# Tuning a nanobody against a Vibrio DUF2190 family protein

The target is a DUF2190 family protein from Vibrio, possibly a single domain of it: MSSVYARRSGTKRGYPVKASTTIQASEPVFLLAGFAVPLAGADDSAKFCGVSTFVVESSGVDGEMTVEVEHQQFALKNGGDIAPADVGEMAYFSDIYTVTKDSTAHPAAGTIAQLEGDWVWIIPAVA

Starting nanobody, numbered sequentially rather than by an antibody scheme: DVQLQASGGGSVQAGGSLRLSCVASQNLSNFYNLGWYRQVPGSQRERVALIIGDEIKYAGSVEGRFTISRDNAKNSIYLQMNNLKPEDSAVYYCRAVNRSFYWGQGTQVTVSS

Folding the sequences together gives this model.
């Protein structure tokens, strides 16, 4: 009997949402100890996993709800401190639209793939 | 836009206590991600204590000695610092997070041996 590894095509994923958490549509989502939170629910150990497709409200137990995210490269604003030499290095969210090299008190955004004008292309920290 | 004002710093002998306060210009109940950081000149700002929702985290070097709290009625965040040590000397900053990061201007704590 042959077996086939399960495969995934496309960019969408589902992550379990932390209890008592609301994630709005079209905002960055972070994993914190395996559960999805928005920026307001993240600490500096949280890692960006994608951009939400629709709103999720969780008020119960951890993982009761699932958020759908798009997982792909995203263009984010340059916080002013990212230069061409930083391509391949980690960037961090300084607000929901902006990334910086400053890791102090900021959750990981992901690997800097490319600079394009004032935009920084980010590969999400959660692979 | 949120403004945070930190106060309560000062000089104290080792073994002493201080209580830092941070007052927000807007309703603090709109933020459930709150914290205290500290910075020694020449070093990066480091995490001291965080409140995120119902969860509280402390840096290992201060656990058991420091207590973070909030009082939504007074629009304030506090850091109770007991059994202070010279290595706790730093500028202490409060922080609130929603769609952006908001920082207080800092308050100096100096612990003499």
């Amino acid at each position: 009997m042959s077996s086939v590894y399960a495969r995934r095509s496309g960019t969408k994923r589902g992550y379990p949402v932390k209890a008592s958490t609301t994630i709005q549509a079209s905002e960055p989502v972070f994993l914190l100890a395996g559960f999805a939170v928005p920026l307001a629910g993240a600490d500096d150990s949280a890692k960006f996993c994608g951009v939400s497709t629709f709103v999720v409200e969780s008020s119960g137990v951890d993982g009761e709800m699932t958020v759908e995210v798009e997982h792909q490269q995203f263009a984010l604003k340059n916080g002013g401190d990212i230069a061409p030499a930083d391509v391949g290095e980690m960037a961090y969210f300084s607000d929901i639209y902006t990334v910086t090299k400053d890791s102090t008190a900021h959750p990981a955004a992901g690997t800097i793939a490319q600079l394009e004008g004032d935009w920084v292309w980010i590969i999400p920290a959660v692979a | 836009d949120v403004q945070l004002q930190a106060s309560g710093g000062g000089s104290v002998q080792a073994g002493g206590s201080l209580r830092l306060s941070c007052v927000a210009s807007q309703n603090l109940s709109n933020f459930y991600n709150l914290g205290w950081y500290r910075q020694v000149p020449g070093s990066q700002r480091e995490r001291v204590a965080l409140i995120i929702g119902d969860e509280i985290k402390y840096a290992g070097s201060v656990e058991g000695r420091f207590t973070i709290s909030r009082d939504n009625a007074k629009n304030s965040i506090y850091l109770q610092m007991n059994n202070l040590k010279p290595e706790d000397s730093a500028v202490y900053y409060c922080r609130a997070v929603n769609r952006s990061f908001y920082w207080g201007q800092g308050t100096q704590v100096t612990v003499s041996s």

All structures and binding outcomes here are computer predictions, not measurements.

## 1. p.Tyr32Leu

The binder's Tyr32, in CDR1, rests against Ala40 and Gly41 in a target loop. With leucine there, the candidate ranks better and becomes the incumbent. Leu32 only grazes Ala40, and binder Arg45 loses contact with target Thr104. The contacts don't explain the gain, but the tyrosine ring seems dispensable.

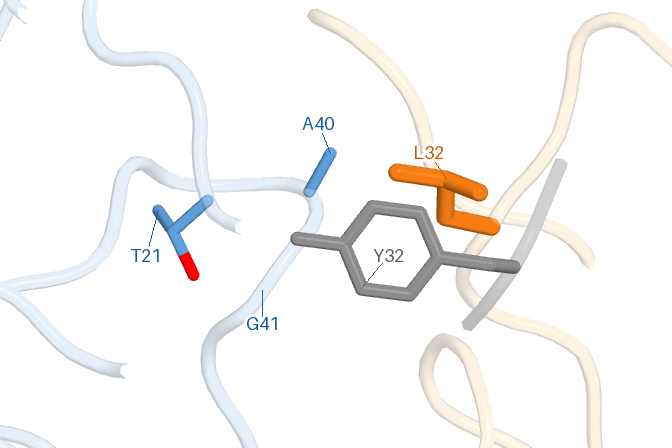
p.Tyr32Leu near target Ala40 and Gly41, with the old side chain in gray, the new one in orange and target residues in blue. The close-ups each come from a single predicted structure, whose polar contacts are dashed; only those that persist from model to model count as bonds in the text.

## 2. p.Asn33Ser and p.Arg99Lys

In CDR1, Asn33 hydrogen-bonds to the target backbone at Ala40 and Ala42. In CDR3, Arg99 lies against target Ile96, pairs with its backbone and hydrogen-bonds to target Tyr97.

This candidate ranks far lower and is dropped. Ser33 makes neither of the asparagine's bonds, while Lys99 holds Ile96 but loses Tyr97. Binder Arg47 also loses its salt bridge to target Asp44. Serine may be too short to reach the loop backbone, although either mutation could be responsible.

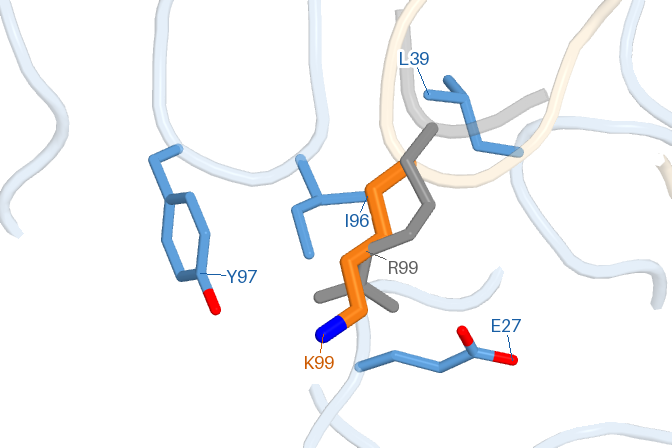
p.Arg99Lys with target Glu27, Leu39, Ile96 and Tyr97.

## 3. p.Phe101Tyr

Phe101 of CDR3 nestles among the target's Leu39, Ser94, His106 and Pro107. Adding a hydroxyl is predicted to be harmless but no real help, so the incumbent stays. Tyr101 gains a hydrogen bond to the backbone of target Ala105 and gives up Pro107, which may be an even trade.

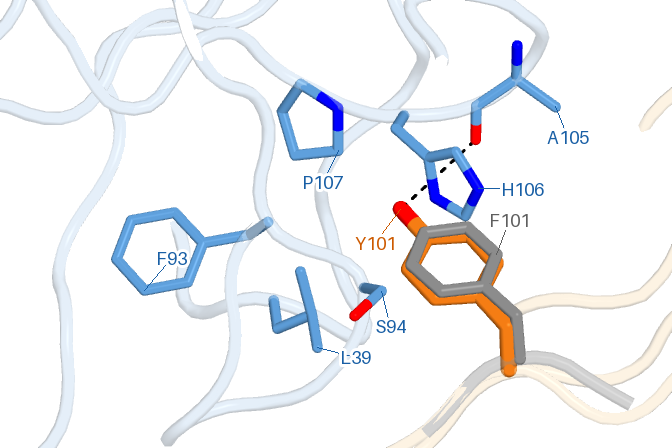
p.Phe101Tyr among target Leu39, Ser94, Ala105, His106 and Pro107.

## 4. p.Ile52Val

Ile52, in CDR2, sits against target Gly41. Trimming it to valine is computed to be unfavorable, and isoleucine stays. Val52 still reaches Gly41. Since glycine offers no side chain, the binder must supply the bulk here, and valine probably covers the loop less well.

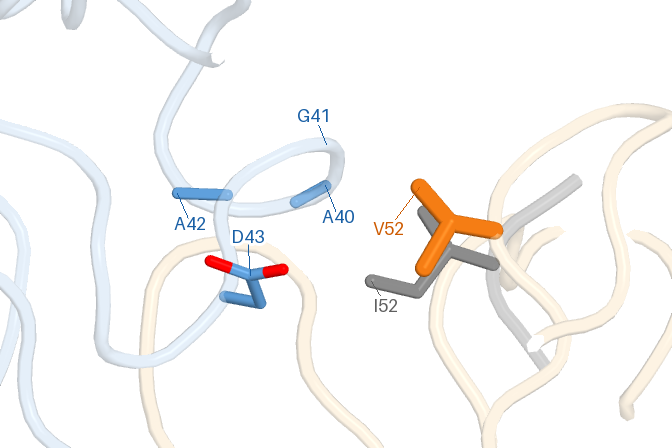
p.Ile52Val beside the target loop from Ala40 to Asp43.

## 5. p.Val97Thr, p.Arg99Tyr and p.Phe101Tyr

All three sites are in CDR3. Val97 touches target Leu39, Arg99 engages target Ile96 and Tyr97, and Phe101 occupies its site between Leu39 and Pro107.

The combination is predicted to destabilize the complex severely and is discarded. No reliable binding arrangement emerges, so there are no new contacts to read. Tyr101 was tolerated alone, which casts suspicion on a polar threonine beside Leu39, a bulky ring at position 99, or both.

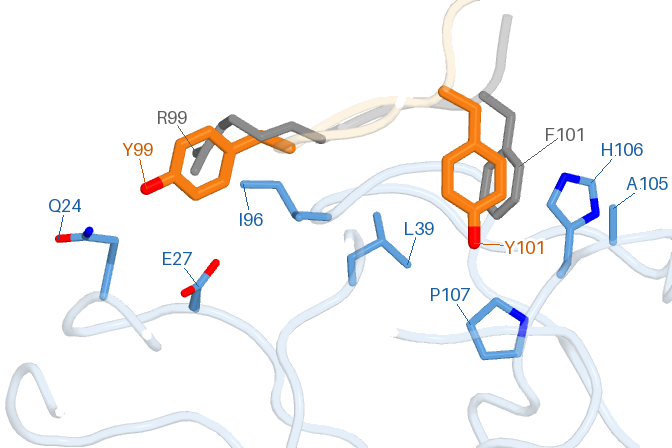
p.Phe101Tyr and p.Arg99Tyr with target Glu27, Leu39, Ile96 and His106.

## 6. p.Arg95Lys, p.Arg99Asn and p.Phe101Tyr

Arg95, at the base of CDR3, hydrogen-bonds to the backbone of target Ala105. Arg99 and Phe101 still make the contacts just described.

The candidate ranks higher, and all three mutations enter the incumbent. Lys95 merely brushes Ala105, but Tyr101 now touches that residue and bonds to its backbone. Asn99 keeps the backbone pairing and side-chain contact with Ile96 while losing Tyr97, so arginine's reach and charge appear unnecessary there. No one mutation can be credited.

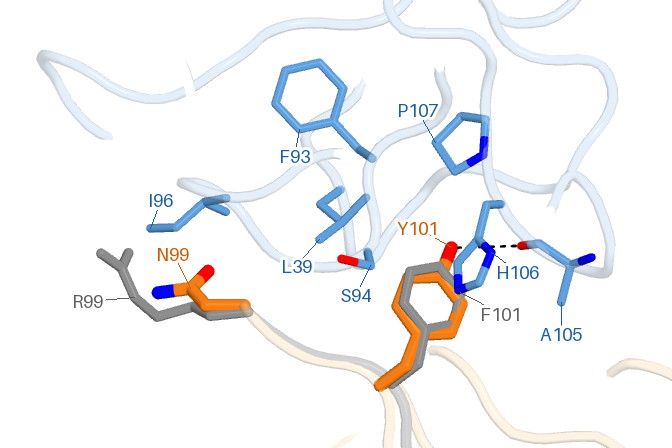
p.Phe101Tyr and p.Arg99Asn with target Leu39, Ser94, Ile96, Ala105 and His106.

## 7. p.Tyr101Asn

The incumbent's Tyr101 contacts target Leu39, Ser94, Ala105 and His106 and bonds to the Ala105 backbone. Asparagine is predicted to be very harmful and is rejected. The nanobody can no longer be placed on the target with confidence. A small amide can form hydrogen bonds, but it presumably cannot replace the ring's broad nonpolar surface.

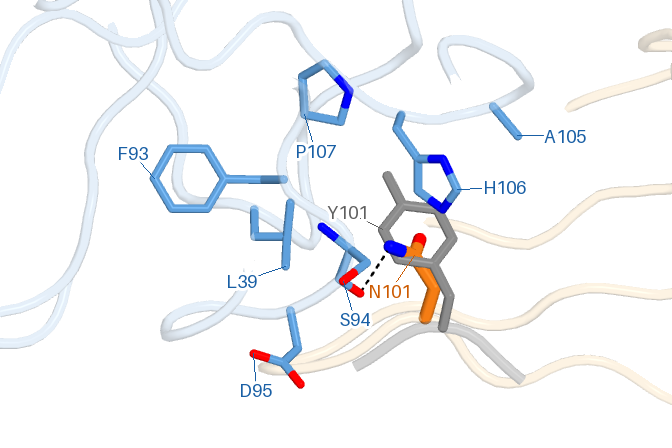
p.Tyr101Asn with target Leu39, Ser94, Ala105, His106 and Pro107.

## 8. p.Ile52Leu

In the incumbent, Ile52 leans on target Gly41 and Asp43. Its isomer leucine is predicted to stabilize the complex and is carried forward. Leu52 has the same partners, so shape is the likely difference. Leucine branches farther from the backbone than isoleucine or valine and may fit over this loop more comfortably.

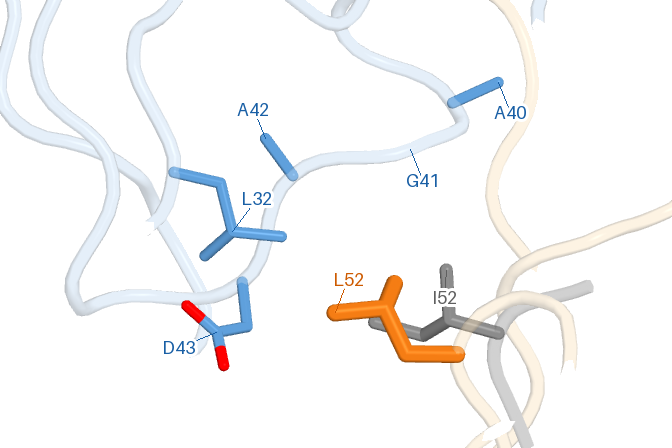
p.Ile52Leu with target Leu32 and the loop from Ala40 to Asp43.

## 9. p.Tyr101Leu

This mutation puts an aliphatic side chain in place of the ring that meets target Leu39, Ser94, Ala105 and His106. It ranks worse, and Tyr101 remains.

Leu101 loses Ala105 but keeps the other partners and adds a backbone hydrogen bond with Ser94. Binder Arg45, Val97 and Asn98 also gain contacts, yet these evidently do not compensate. Leucine costs less than asparagine did, suggesting that nonpolar bulk helps here and a flat ring helps more.

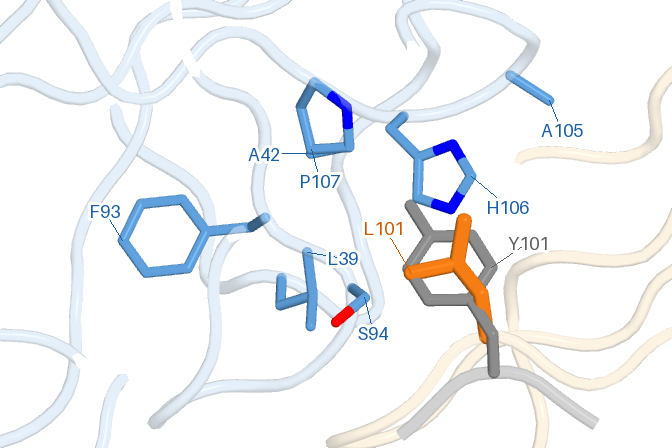
p.Tyr101Leu with target Leu39, Ser94, Ala105 and His106.

## 10. p.Val97Ile and p.Asn99Leu

The binder's Val97 now only skims target Leu39 and Ala40, while Asn99 pairs with target Ile96. Making both more hydrophobic is computed to be strongly unfavorable, and neither mutation is kept. The modelled complex is too uncertain to inspect. Crowding or a shift in CDR3's shape is plausible, but the two effects can't be separated.

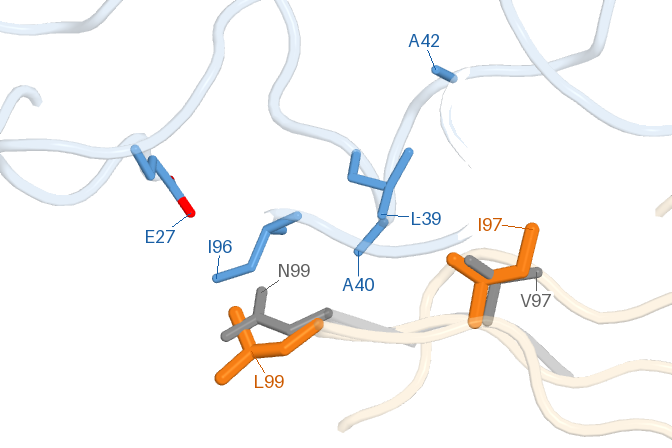
p.Asn99Leu and p.Val97Ile with target Glu27, Leu39, Ala40 and Ile96.

## 11. p.Asn33Ser

This time Asn33, the binder's link to the backbone of target Ala40 and Ala42, changes alone. The candidate ranks far worse, so the asparagine stays. With no dependable placement predicted for the variant, it seems that serine's short hydroxyl cannot stand in for the amide. This mutation could well account for much of the drop in candidate 2.

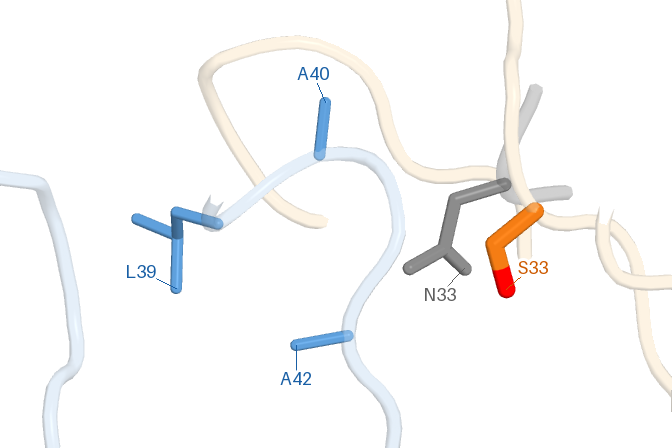
p.Asn33Ser with target Leu39, Ala40 and Ala42.

## 12. p.Leu52Ile and p.Tyr101Phe

Both mutations restore starting residues. Leu52 covers target Gly41 and Asp43, and Tyr101 bonds to target Ala105 from its site beside Leu39.

The candidate ranks about level with the incumbent, which is retained. Ile52 keeps the same partners, and Phe101 exchanges the hydrogen bond for contact with Pro107. Leucine outranked isoleucine earlier, so phenylalanine may be offsetting a loss at position 52, though that is unproven.

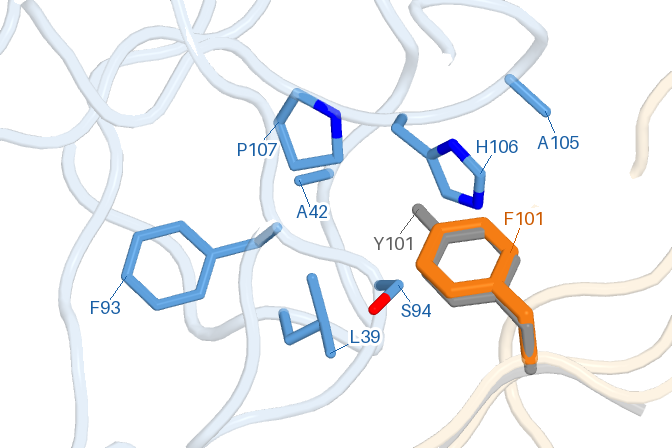
p.Tyr101Phe with target Leu39, Ser94, Ala105, His106 and Pro107.

## 13. p.Leu50Asp

Leu50 of CDR2 makes only faint contact with target Asp43. An aspartate there is predicted to be neutral overall and is not adopted.

Asp50 has no lasting target partner. The binder loses the bond from Asn33 to Ala40 and the salt bridge from Arg47 to Asp43, while its Gln44 gains hydrogen bonds to target Asp102 and Thr104, and its Arg45 gains one to Thr104. Repulsion from Asp43 may shift the nanobody, with gains on one side balancing losses on the other.

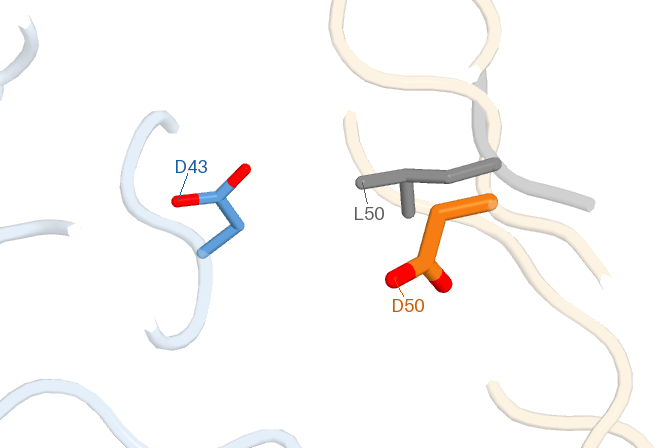
p.Leu50Asp next to target Asp43.

## 14. p.Asn33Asp and p.Ser100Ile

Asn33 bonds to the target backbone at Ala40 and Ala42, whereas Ser100 in CDR3 lightly touches target Leu39, Ser94 and Asp95.

Together the mutations are predicted to destabilize the complex greatly, and the incumbent stands. No trustworthy bound structure results. Aspartate lacks asparagine's hydrogen-bond donor and brings negative charge toward an acidic loop, which makes it a reasonable suspect, but the bulkier Ile100 could also contribute.

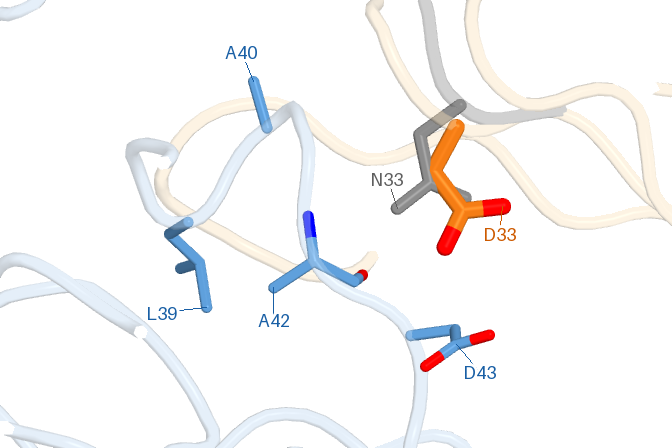
p.Asn33Asp laid onto the earlier design's pose, with target Leu39, Ala40, Ala42 and Asp43.

## 15. p.Leu32His and p.Tyr101Phe

The binder's Leu32 just reaches target Ala40, and Tyr101 still bonds to the backbone of target Ala105. The pair is predicted to be helpful, giving a new incumbent with both mutations.

His32 is as peripheral as the leucine was. Phe101 loses the hydrogen bond but adds Pro107 to Leu39, Ser94, Ala105 and His106, and binder Arg45 regains target Thr104. Fuller contact around the ring may help, but the two aromatics tied in candidate 3, so the source of the gain is unresolved.

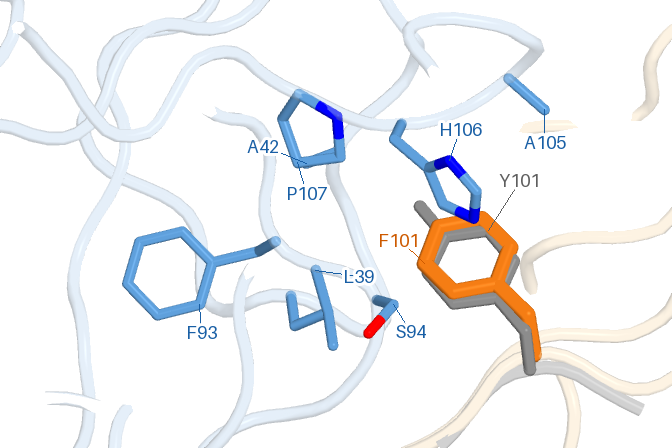
p.Tyr101Phe among target Leu39, Ser94, Ala105, His106 and Pro107.

## 16. p.Leu52Phe, p.Glu55Gln and p.Phe101Leu

In CDR2, Leu52 lies over target Gly41 and Asp43, and Glu55 has only a marginal contact with target Lys18. Phe101 fills the site bordered by target Leu39 and Pro107.

This candidate ranks much lower and is set aside, with no credible docking to examine. Leucine at 101 has already looked costly. A ring at 52 may also be too large, and Gln55 removes a charge complementary to Lys18, but neither mutation is tested alone.

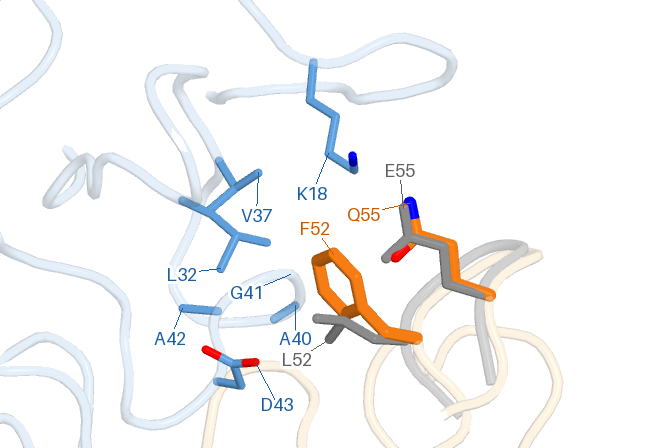
p.Leu52Phe and p.Glu55Gln laid onto the earlier design's pose, with target Lys18, Leu32, Gly41 and Asp43.

## 17. p.Phe101Leu

Here the only change is at Phe101, which contacts target Leu39, Ser94, Ala105, His106 and Pro107. Leucine is computed to be unfavorable, so phenylalanine stays.

Leu101 loses Ala105 and Pro107, despite gaining a backbone bond with Ser94 while binder Val97 closes on Leu39. As in candidate 9, it probably underfills the site. The milder drop suggests that the CDR2 mutations added to the damage in candidate 16.

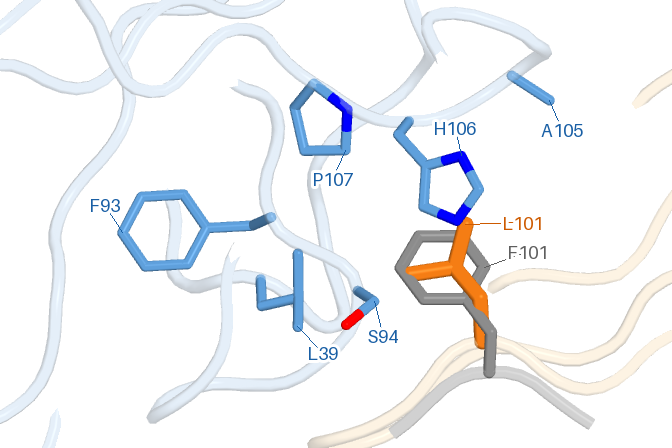
p.Phe101Leu with target Leu39, Ser94, Ala105, His106 and Pro107.

## The best design and what the target wants

Candidate 15 is the best overall: DVQLQASGGGSVQAGGSLRLSCVASQNLSNFHNLGWYRQVPGSQRERVALILGDEIKYAGSVEGRFTISRDNAKNSIYLQMNNLKPEDSAVYYCKAVNNSFYWGQGTQVTVSS

It carries p.Tyr32His, p.Ile52Leu, p.Arg95Lys and p.Arg99Asn, with position 101 back at phenylalanine. It ranks far above the start, and its interface is predicted with confidence.

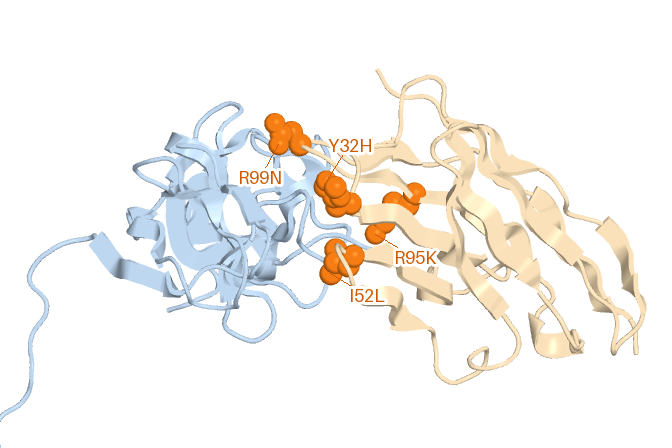
The final complex, with the target in pale blue, the binder in pale orange and side chains that differ from the start as orange spheres.

The predictions favor a binder that holds two neighboring patches. On the target loop from Ala40 to Asp44, they favor Asn33 for backbone hydrogen bonds and a medium aliphatic residue at 52, with leucine ahead of isoleucine and isoleucine ahead of valine. Binder Arg47 and Lys57 supply positive charge to the loop's aspartates, although neither was varied.

At the patch formed by target Leu39, Ser94 and Ala105 to Pro107, they favor phenylalanine or tyrosine at 101. The untested framework residues Tyr37, Arg45 and Trp103 support it through target Thr104 and Ala105. Nearby, binder position 99 pairs its backbone with target Ile96, and a compact asparagine suffices. Positions 32 and 50 appear more forgiving.

The clearest things to avoid are serine at 33, valine at 52, and leucine or especially asparagine at 101. Aspartate at 33, phenylalanine at 52, and changes to Val97 or hydrophobic replacements at 99 and 100 also deserve caution, though they ranked poorly only in combinations.